# Side-chain changes in a nanobody against a peptidase M14 domain

The target is a peptidase M14 domain-containing protein from Euteleostomi.

Target sequence: LHLNWAMWMDCGVHAREWISPAFCQWFVREALGSYQHDSTMRRLMNHLRIFVMPVFNVDGYHYSWKTDRFWRKTRSKNAKYHCRGVDANRNWKVKWCDEGASRHPCDDTYCGPFPESEPEVRAAARFLRKNRKRLQAYISIHAYAQMLLYPYSYKYATIPNFNCVVSVWSQNAVTALYSAHGVRYRYGPASTTLYVSSGSSIDWAYRHGVPYAFAFELRDTGHYGFLLPEALITPTCTETMRAVRSIALGLLRKCTS

Starting nanobody, numbered sequentially along the chain: QVQLVESGGGLVQPGGSLRLSCAASGFTSDNIVMGWYRQAPGKQRELVARFLKDGNNDYADSVKGRFTISGDNAKNTVYLQMNSLKPEDTAVYYCNAKVLGPSSFYGDEDYWGQGTQVTVSS

The predicted pose of the binder on its target:
């Protein structure tokens, strides 16, 4: 008997992180294009349902192309303030708007008027709850910092399945990424690797029974930042694909505490 | 201390030109992005132009083709050349310096000049 597990990956949560949507599109194209000749990819696609949300924050993404390259948030209107938008990665119903989020509508880390106020977050949360019995991995693709992050974001503490997340998924994923171009990623809990923040998608996914929740922070480490050159898109996507495939392969192997 | 010093505003006839400049000092980070916002009476502050080091500068739709932003990275200075000015361009123009937060977890820090008045009238 085989397991009918599922994996979710979203991109483009923050508008200005353009390499993220580019990777989701790359992933879909590569997975579909290699199915016939790549036995590893065929095995993954035959045994896992893979859900991909290529552009989570479509309104913000459009605005970043048209008007403000460094836009981060959604574009929802605020009735009392001239500024728009909510940080979609502070809007999830998990320690919502505690430490590391702002209650002020004009701030870049604004948590929103209430949890799941953003249609994008609400729709994703509904889909994830509907599929929670099969979901084994949640992956959110961000930029930049060259990091692979796992829970918790909202507090300093070790997750119960630490051994599997660290020794099996994180180490293998960053090693696989490194093998493409020698790019080094750090990995660890989001709270200690970056800083404490609340209302994040990886904490929400983990709280709701997804055992392997990850956030990627793609290239680079600050030389180009969000303005990653076009020439670096293919190398970044190639190495990131190896890391995501490593995580997906890990789901087909059992990991016991 | 962080300082933004604006200059170049004034009164001009429709169809005329003005050049704004803004010099930034006191920043310790090299990850600074500079641009211009404006606020007309009774309206919200809006992005006018932002200087990007990759050459794909930001412009509001209302100013494309008429305004040009440029910069001198060695001096942390940004310039806004405003041509074919219209009465609707009348506003207080604010220099903005944004210190970018790294990664998806951080917000940015925004710094503002005191503003310079641009008035377009016959």
């Amino acid at each position: 008997l085989h397991l009918n597990w599922a994996m979710w990956m979203d991109c483009g949560v923050h508008a200005r992180e353009w390499i993220s949507p580019a990777f989701c599109q790359w992933f879909v194209r590569e997975a579909l294009g290699s199915y016939q000749h790549d036995s590893t990819m065929r095995r993954l696609m035959n045994h896992l349902r893979i859900f991909v949300m290529p552009v989570f924050n479509v309104d913000g993404y459009h605005y970043s192309w048209k008007t403000d390259r460094f836009w981060r948030k959604t574009r929802s209107k605020n009735a009392k303030y001239h500024c728009r938008g909510v940080d979609a990665n502070r809007n999830w119903k998990v320690k919502w708007c505690d430490e590391g989020a702002s209650r002020h509508p004009c701030d870049d880390t604004y948590c929103g008027p209430f949890p799941e106020s953003e249609p994008e977050v609400r729709a994703a949360a509904r889909f994830l709850r509907k599929n929670r019995k099969r979901l084994q991995a949640y992956i959110s693709i961000h930029a930049y910092a060259q990091m692979l992050l796992y829970p918790y974001s909202y507090k300093y503490a070790t997750i119960p399945n630490f051994n599997c997340v660290v020794s099996v998924w994180s180490q293998n994923a960053v090693t696989a990424l490194y093998s493409a171009h020698g790019v080094r990623y750090r990995y660890g809990p989001a709270s200690t690797t970056l800083y404490v923040s609340s209302g994040s998608s990886i904490d929400w996914a983990y709280r709701h029974g997804v055992p392997y929740a990850f956030a990627f922070e793609l290239r680079d480490t600050g030389h180009y930042g969000f303005l990653l050159p076009e020439a670096l898109i293919t190398p970044t996507c190639t190495e990131t694909m190896r890391a995501v495939r490593s995580i997906a392969l890990g789901l087909l192997r059992k990991c016991t505490s | 201390q962080v300082q933004l010093v604006e200059s170049g505003g004034g009164l001009v006839q429709p169809g005329g030109s003005l050049r704004l400049s803004c010099a930034a000092s006191g920043f310790t980070s090299d990850n600074i992005v500079m641009g211009w916002y404006r606020q007309a009476p009774g309206k919200q502050r809006e992005l006018v132009a932002r200087f990007l080091k990759d050459g794909n500068n930001d412009y509001a739709d209302s100013v494309k083709g008429r305004f040009t932003i440029s910069g001198d990275n060695a001096k942390n200075t940004v310039y806004l050349q405003m041509n074919s000015l219209k009465p609707e361009d009348t506003a207080v123009y604010y220099c903005n310096a944004k210190v970018l937060g790294p990664s998806s977890f951080y917000g940015d820090e925004d710094y503002w000049g005191q503003g310079t008045q641009v008035t377009v009238s016959s």

All structures and binding outcomes here are predictions, with no measured affinities behind them.

## CDR3 and its CDR2 neighbours

The first variant is F105Y+G107A, both in CDR3. The binder's Phe105 lies against the target's Leu149, Ala190, Leu194, Tyr195 and Ser197, while Gly107 only grazes the target's Asp108 and Thr109. With this pair engineered in, the target is predicted to find the binder a tighter partner. Tyr105 keeps the first three contacts and its backbone hydrogen bonds to the target's Arg90 and Tyr195, and Ala107 stays peripheral. An aromatic ring seems to suit this greasy patch, but the contacts don't reveal which change helps. Both carry forward.

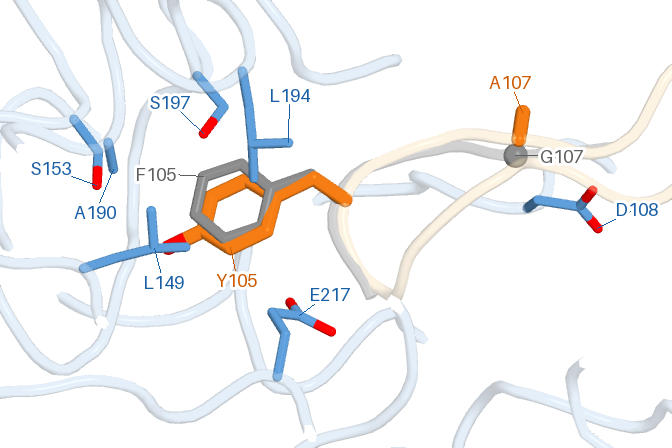
F105Y+G107A near the target's Leu149, Ala190, Leu194 and Asp108, with old side chains gray, new ones orange and target residues blue. Dashes in these pictures mark polar contacts in a single prediction; the discussion ignores those that don't recur across predictions.

Next is D58N+L100I. In CDR2, Asp58 touches the target's Thr67, Asp68 and Arg69, hydrogen-bonding to the Arg69 backbone. In CDR3, Leu100 rests on the target's Phe70 and Phe226. Introduce both and you get a predicted improvement in binding. The new residues keep those contacts, but Asn58 no longer puts a negative charge beside the target's Asp68. That relief is a plausible cause, though Ile100 may contribute. This becomes the best design so far.

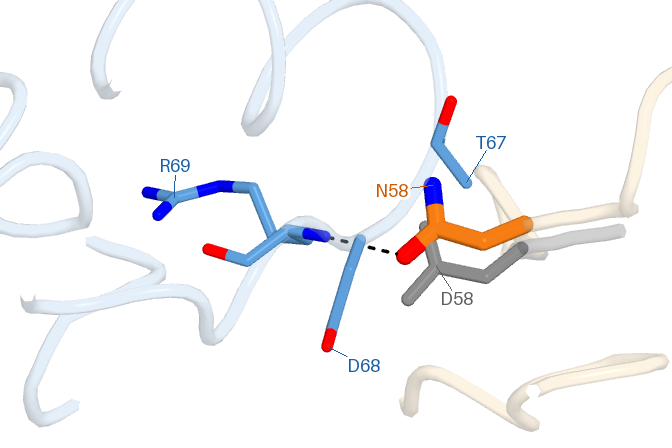
D58N beside the target's Thr67, Asp68 and Arg69.

A107I enlarges a binder residue that just skims the target's Asp108, Thr109 and Tyr195. The variant is predicted to bind far less strongly than the best design so far. Ile107 does settle against Thr109, but the binder's Asp108 and Lys53 each lose a hydrogen bond, and new contacts appear at binder positions 102 and 103. The branched side chain probably pushes the loop into a less favorable arrangement, so alanine stays.

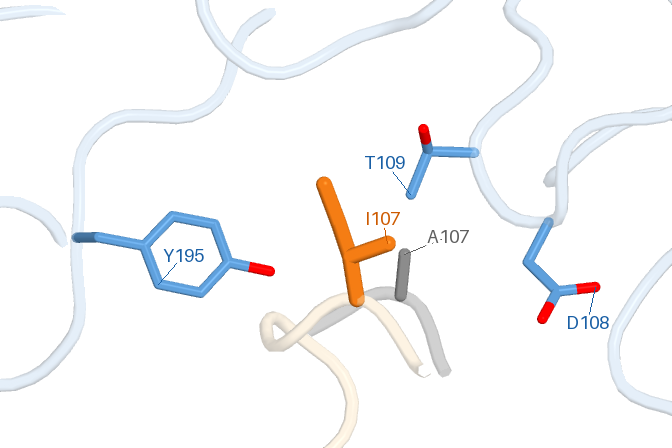
A107I with the target's Asp108, Thr109 and Tyr195.

In D54N+S104T, the binder's Asp54 is only fleetingly near the target's Leu227. Ser104 sits against the target's His142 and hydrogen-bonds to Glu217 and, through its backbone, Arg72. The target is expected to find this variant a much looser partner. Thr104 gains hydrogen bonds to the target's His14 and His142, yet the binder's Gly101 loses one to the target's Tyr144. The extra methyl may crowd this polar pocket, although Asn54, still peripheral, can't be cleared of blame. Neither is kept.

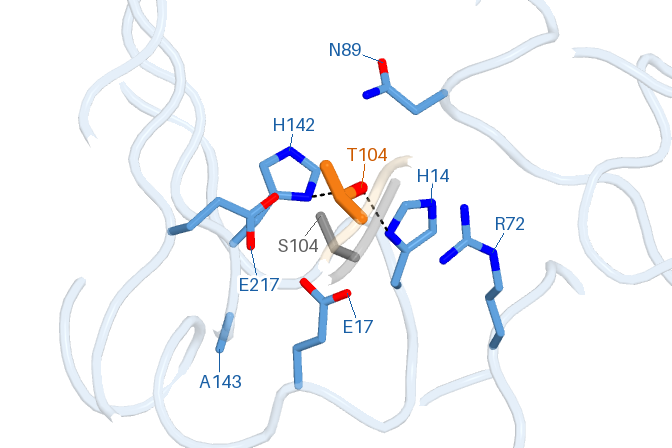
S104T among the target's His14, Glu17, Arg72, His142 and Glu217.

## The rim and the loop around the target's Asp68

Y59I+K98L changes two binder residues on the rim: Tyr59 brushes the target's Lys66, and Lys98 brushes the target's Asp108. What you get is a steep decline in predicted binding. Ile59 remains marginal and Leu98 reaches the target's Phe70, so the contacts don't explain the drop. Losing a positive charge near an acidic patch, or support for the binder's own loops, might matter. The pair is dropped.

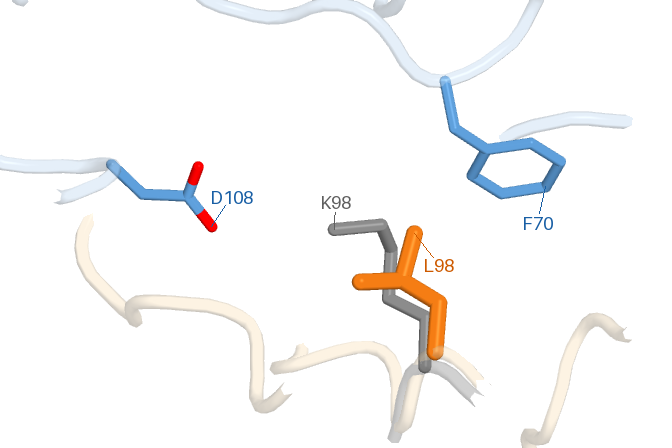
K98L with the target's Phe70 and Asp108.

R50Q+Y59Q alters the binder's Arg50, which forms a salt bridge with the target's Asp68, along with the lightly engaged Tyr59. The variant is modelled to bind less strongly than the best design so far. Gln50 hydrogen-bonds to Asp68 and the target's Arg69 backbone, while the binder's Asn58 loses its hold on both residues. Gln59 remains on the fringe. A neutral amide is probably a poor substitute for the charge pair, and neither change is retained.

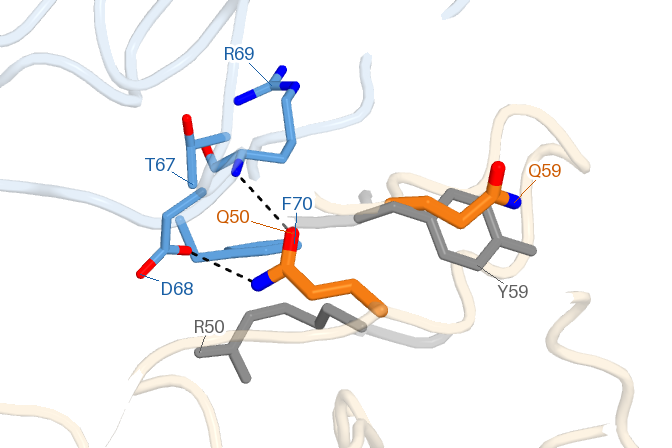
R50Q+Y59Q near the target's Thr67, Asp68, Arg69 and Phe70.

Y59K+K98Y returns to the binder residues that skirt the target's Lys66 and Asp108. With these engineered in, the binder is predicted to be a far looser partner. No reliable bound arrangement emerges, so there are no new contacts to interpret, and the variant is set aside. As with Y59I+K98L, residues that hardly reach the target seem to matter, though these pairs can't say which one.

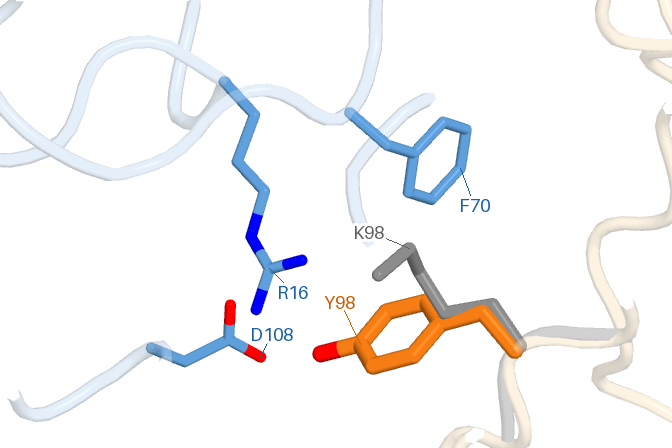
K98Y, laid onto the earlier design's pose, with the target's Arg16, Phe70 and Asp108.

N31P+R50N changes CDR1's Asn31, which hydrogen-bonds to the target's Tyr144, and Arg50, the salt-bridge partner of the target's Asp68. Introduce them and computed binding falls sharply. Pro31 makes no lasting contact, Asn50 offers Asp68 only a hydrogen bond, and the binder's Asn58 loses its packing against Asp68 and Arg69. Giving up two polar anchors at once likely explains the loss, in unknown shares. Both original residues stay.

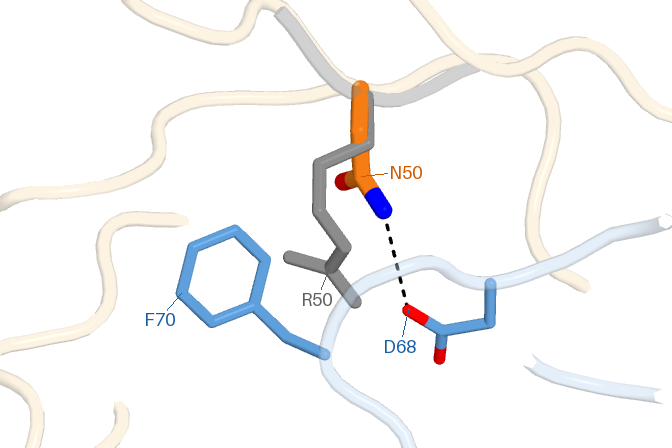
R50N with the target's Asp68 and Phe70.

## The pocket at the target's His142 and the nearby aromatics

S104D replaces only the binder's serine that sits by the target's His142, Arg72 and Glu217. The variant is predicted to bind less strongly than the best design so far. Asp104 gains a salt bridge with Arg72 and hydrogen bonds to the target's His14 and His142, but it also lands close to the target's Glu17 and Glu217. Repulsion from those two acids, perhaps with crowding, appears to outweigh the gains. Serine stays.

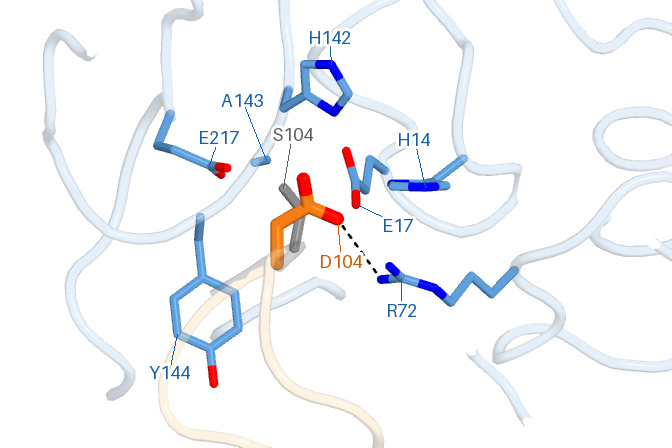
S104D among the target's His14, Glu17, Arg72, His142 and Glu217.

S104I+D108G pairs that pocket position with the binder's Asp108, which forms a salt bridge with the target's Arg16 and a backbone hydrogen bond with the target's own Asp108. The target is expected to find this a much looser partner. Ile104 holds only a backbone bond to the target's Glu217, Gly108 loses both links, and the binder's Tyr105 slips off the target's Leu149 and Ala190. A greasy residue in a polar pocket and a missing charge pair could each unseat CDR3, and neither is adopted.

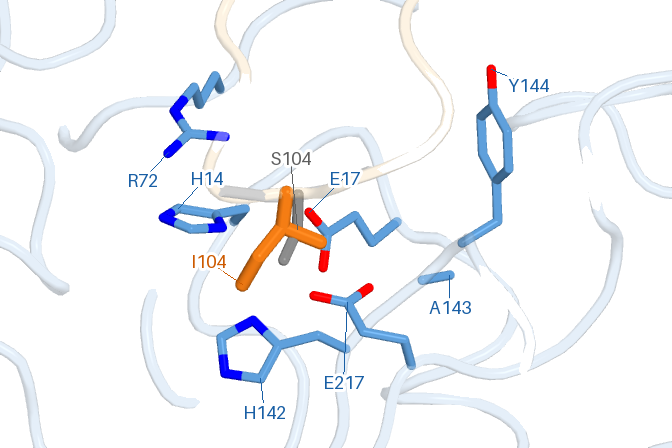
S104I with the target's His14, Glu17, Arg72, His142 and Glu217.

In D54K+I100V, the binder's Asp54 is at the edge of the target's Leu227, and Ile100 leans on the target's Phe70 and Phe226. What you get is a decline in predicted binding. Lys54 reaches the target's Tyr224 and Val100 still meets both rings, but the binder's Lys53 loses its hydrogen bond to the target's His223 backbone, and Tyr105 leaves the target's Ala190. Valine may fill the space less well, or the charge reversal may disturb CDR2. The pair is discarded.

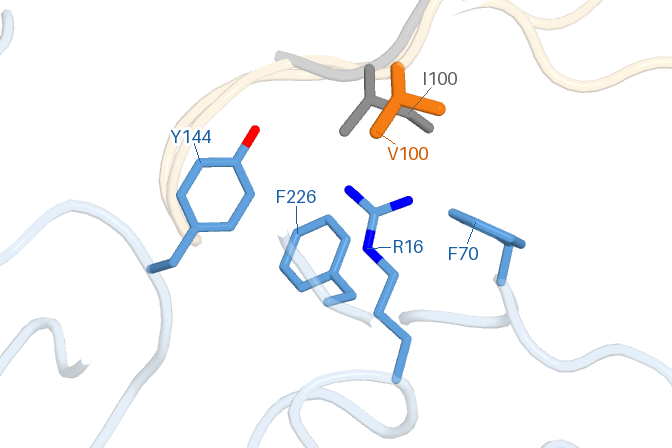
I100V near the target's Phe70, Tyr144 and Phe226.

Y59R+Y106F changes the binder's Tyr59, on the outskirts of the target's Lys66, and Tyr106, which lies against the target's Tyr195. The variant is computed to bind less strongly than the best design so far. The contacts look the same afterwards and offer no explanation. Arginine near a lysine could be unfavorable, or the lost hydroxyl at 106 could matter. Both tyrosines stay.

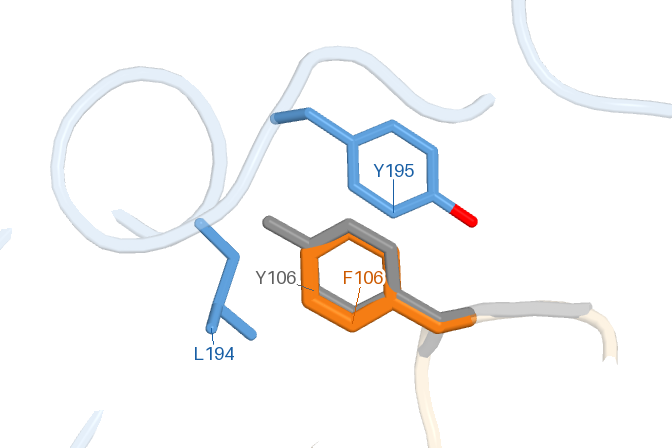
Y106F with the target's Leu194 and Tyr195.

## The CDR2 face and the flanks of CDR3

N58S shortens the binder residue that lies along the target's Thr67, Asp68 and Arg69 and hydrogen-bonds to the Arg69 backbone. With it engineered in, the binder is predicted to be a tighter partner. Ser58 sheds the packing but keeps that bond, and the binder's framework Lys64 picks up a hydrogen bond to the target's Lys66 backbone. A small neutral side chain may let the surfaces settle together more comfortably. This is now the best design so far.

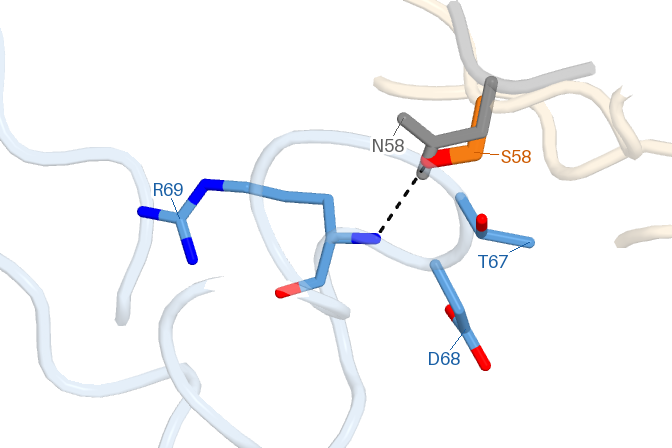
N58S beside the target's Thr67, Asp68 and Arg69.

R50Y changes the binder's arginine, which here both pairs with the target's Asp68 and touches Phe70. Introduce it and you get a large drop in modelled binding. Tyr50 keeps the Phe70 contact but loses the salt bridge. This single change, in line with the glutamine and asparagine variants, suggests that the positive charge is what counts here. Arg50 stays.

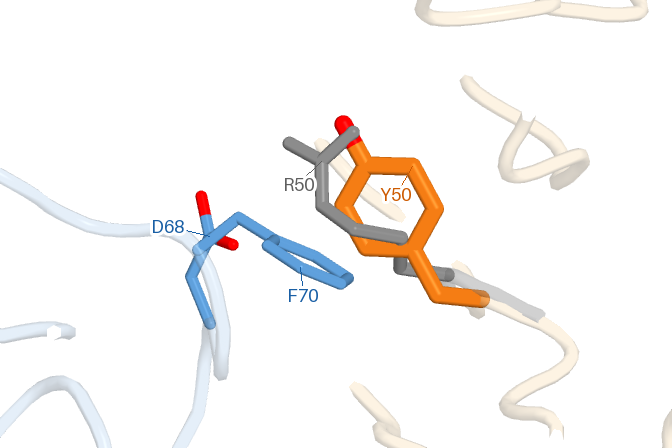
R50Y with the target's Asp68 and Phe70.

In Y106I+D108M, the binder's Tyr106 spans the target's Leu194 and Tyr195, and the binder's Asp108 pairs with the target's Arg16. The variant is predicted to bind far less strongly than the best design so far. Ile106 reaches only Tyr195, and Met108 touches Arg16 without a salt bridge or the old backbone hydrogen bond. Some like-charge contact with the target's Asp108 disappears, but that apparently can't offset the lost ring and charge pair. Neither change is carried on.

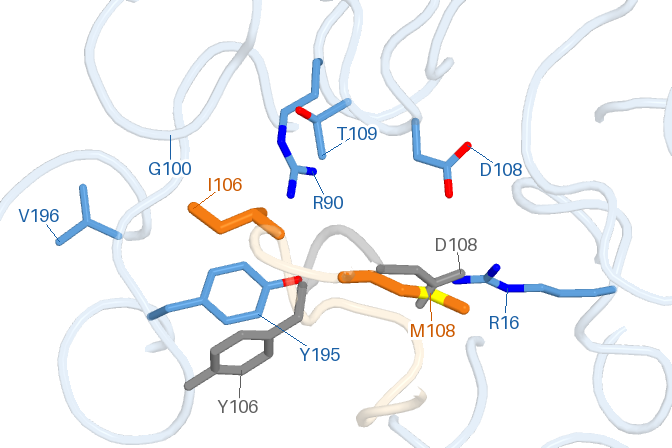
Y106I+D108M near the target's Arg16, Asp108 and Tyr195.

L52W+I100Y puts aromatics at two binder positions: Leu52 nestles against the target's Arg69, Phe70 and Leu227, and Ile100 against Phe70, Tyr144 and Phe226. The target is expected to find this a far looser partner. The model yields no dependable complex, so overcrowding around Phe70 is only a guess, and the variant is dropped.

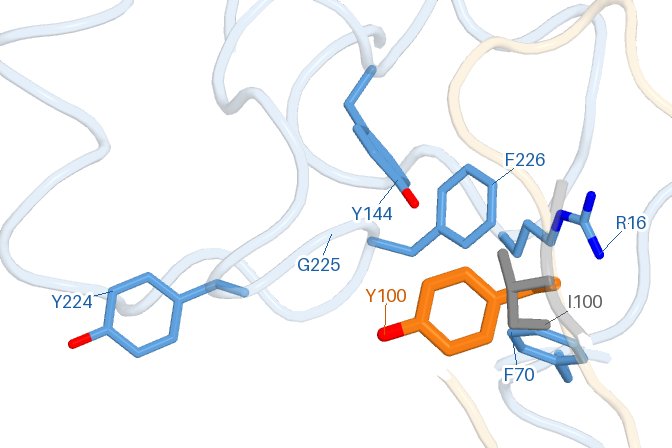
I100Y near the target's Phe70, Tyr144 and Phe226.

## What this target wants

The best design overall is D58S+L100I+F105Y+G107A relative to the start. It is predicted to bind far more strongly than the starting nanobody, with a confidently modelled interface.

Final sequence: QVQLVESGGGLVQPGGSLRLSCAASGFTSDNIVMGWYRQAPGKQRELVARFLKDGNNSYADSVKGRFTISGDNAKNTVYLQMNSLKPEDTAVYYCNAKVIGPSSYYADEDYWGQGTQVTVSS

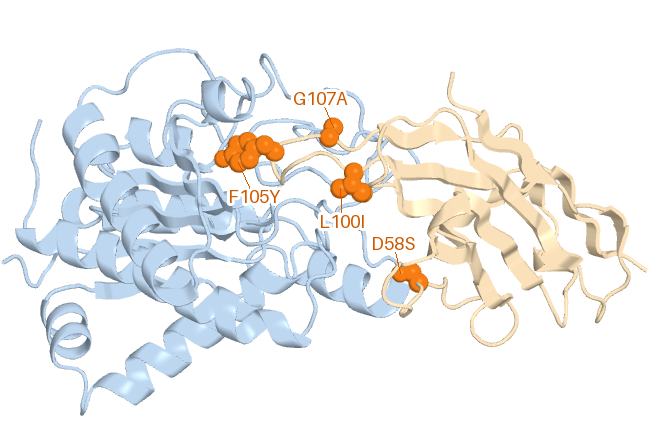
The final complex, with the target pale blue, the binder pale orange and side chains that differ from the start as orange spheres.

In CDR2, the predictions favor arginine at 50 to pair with the target's Asp68, and a small, neutral hydrogen-bonding residue at 58. Medium aliphatic side chains at binder positions 52 and 100 suit the surface around the target's Phe70.

In CDR3, they favor serine at 104 in the polar His142 pocket, tyrosines at 105 and 106 on the patch around the target's Leu194, a small residue at 107, and aspartate at 108 facing the target's Arg16.

The clearest things to avoid, from single changes, are losing the charge at binder position 50, an acid at 104 and bulk at 107. Paired changes also argue, less directly, against branched residues at 104, large rings at 52 and 100 together, and replacing the binder's Asn31, Asp54, Tyr59 or Lys98. Extra contacts alone are a poor guide, since several variants gain them and are still predicted to bind more weakly.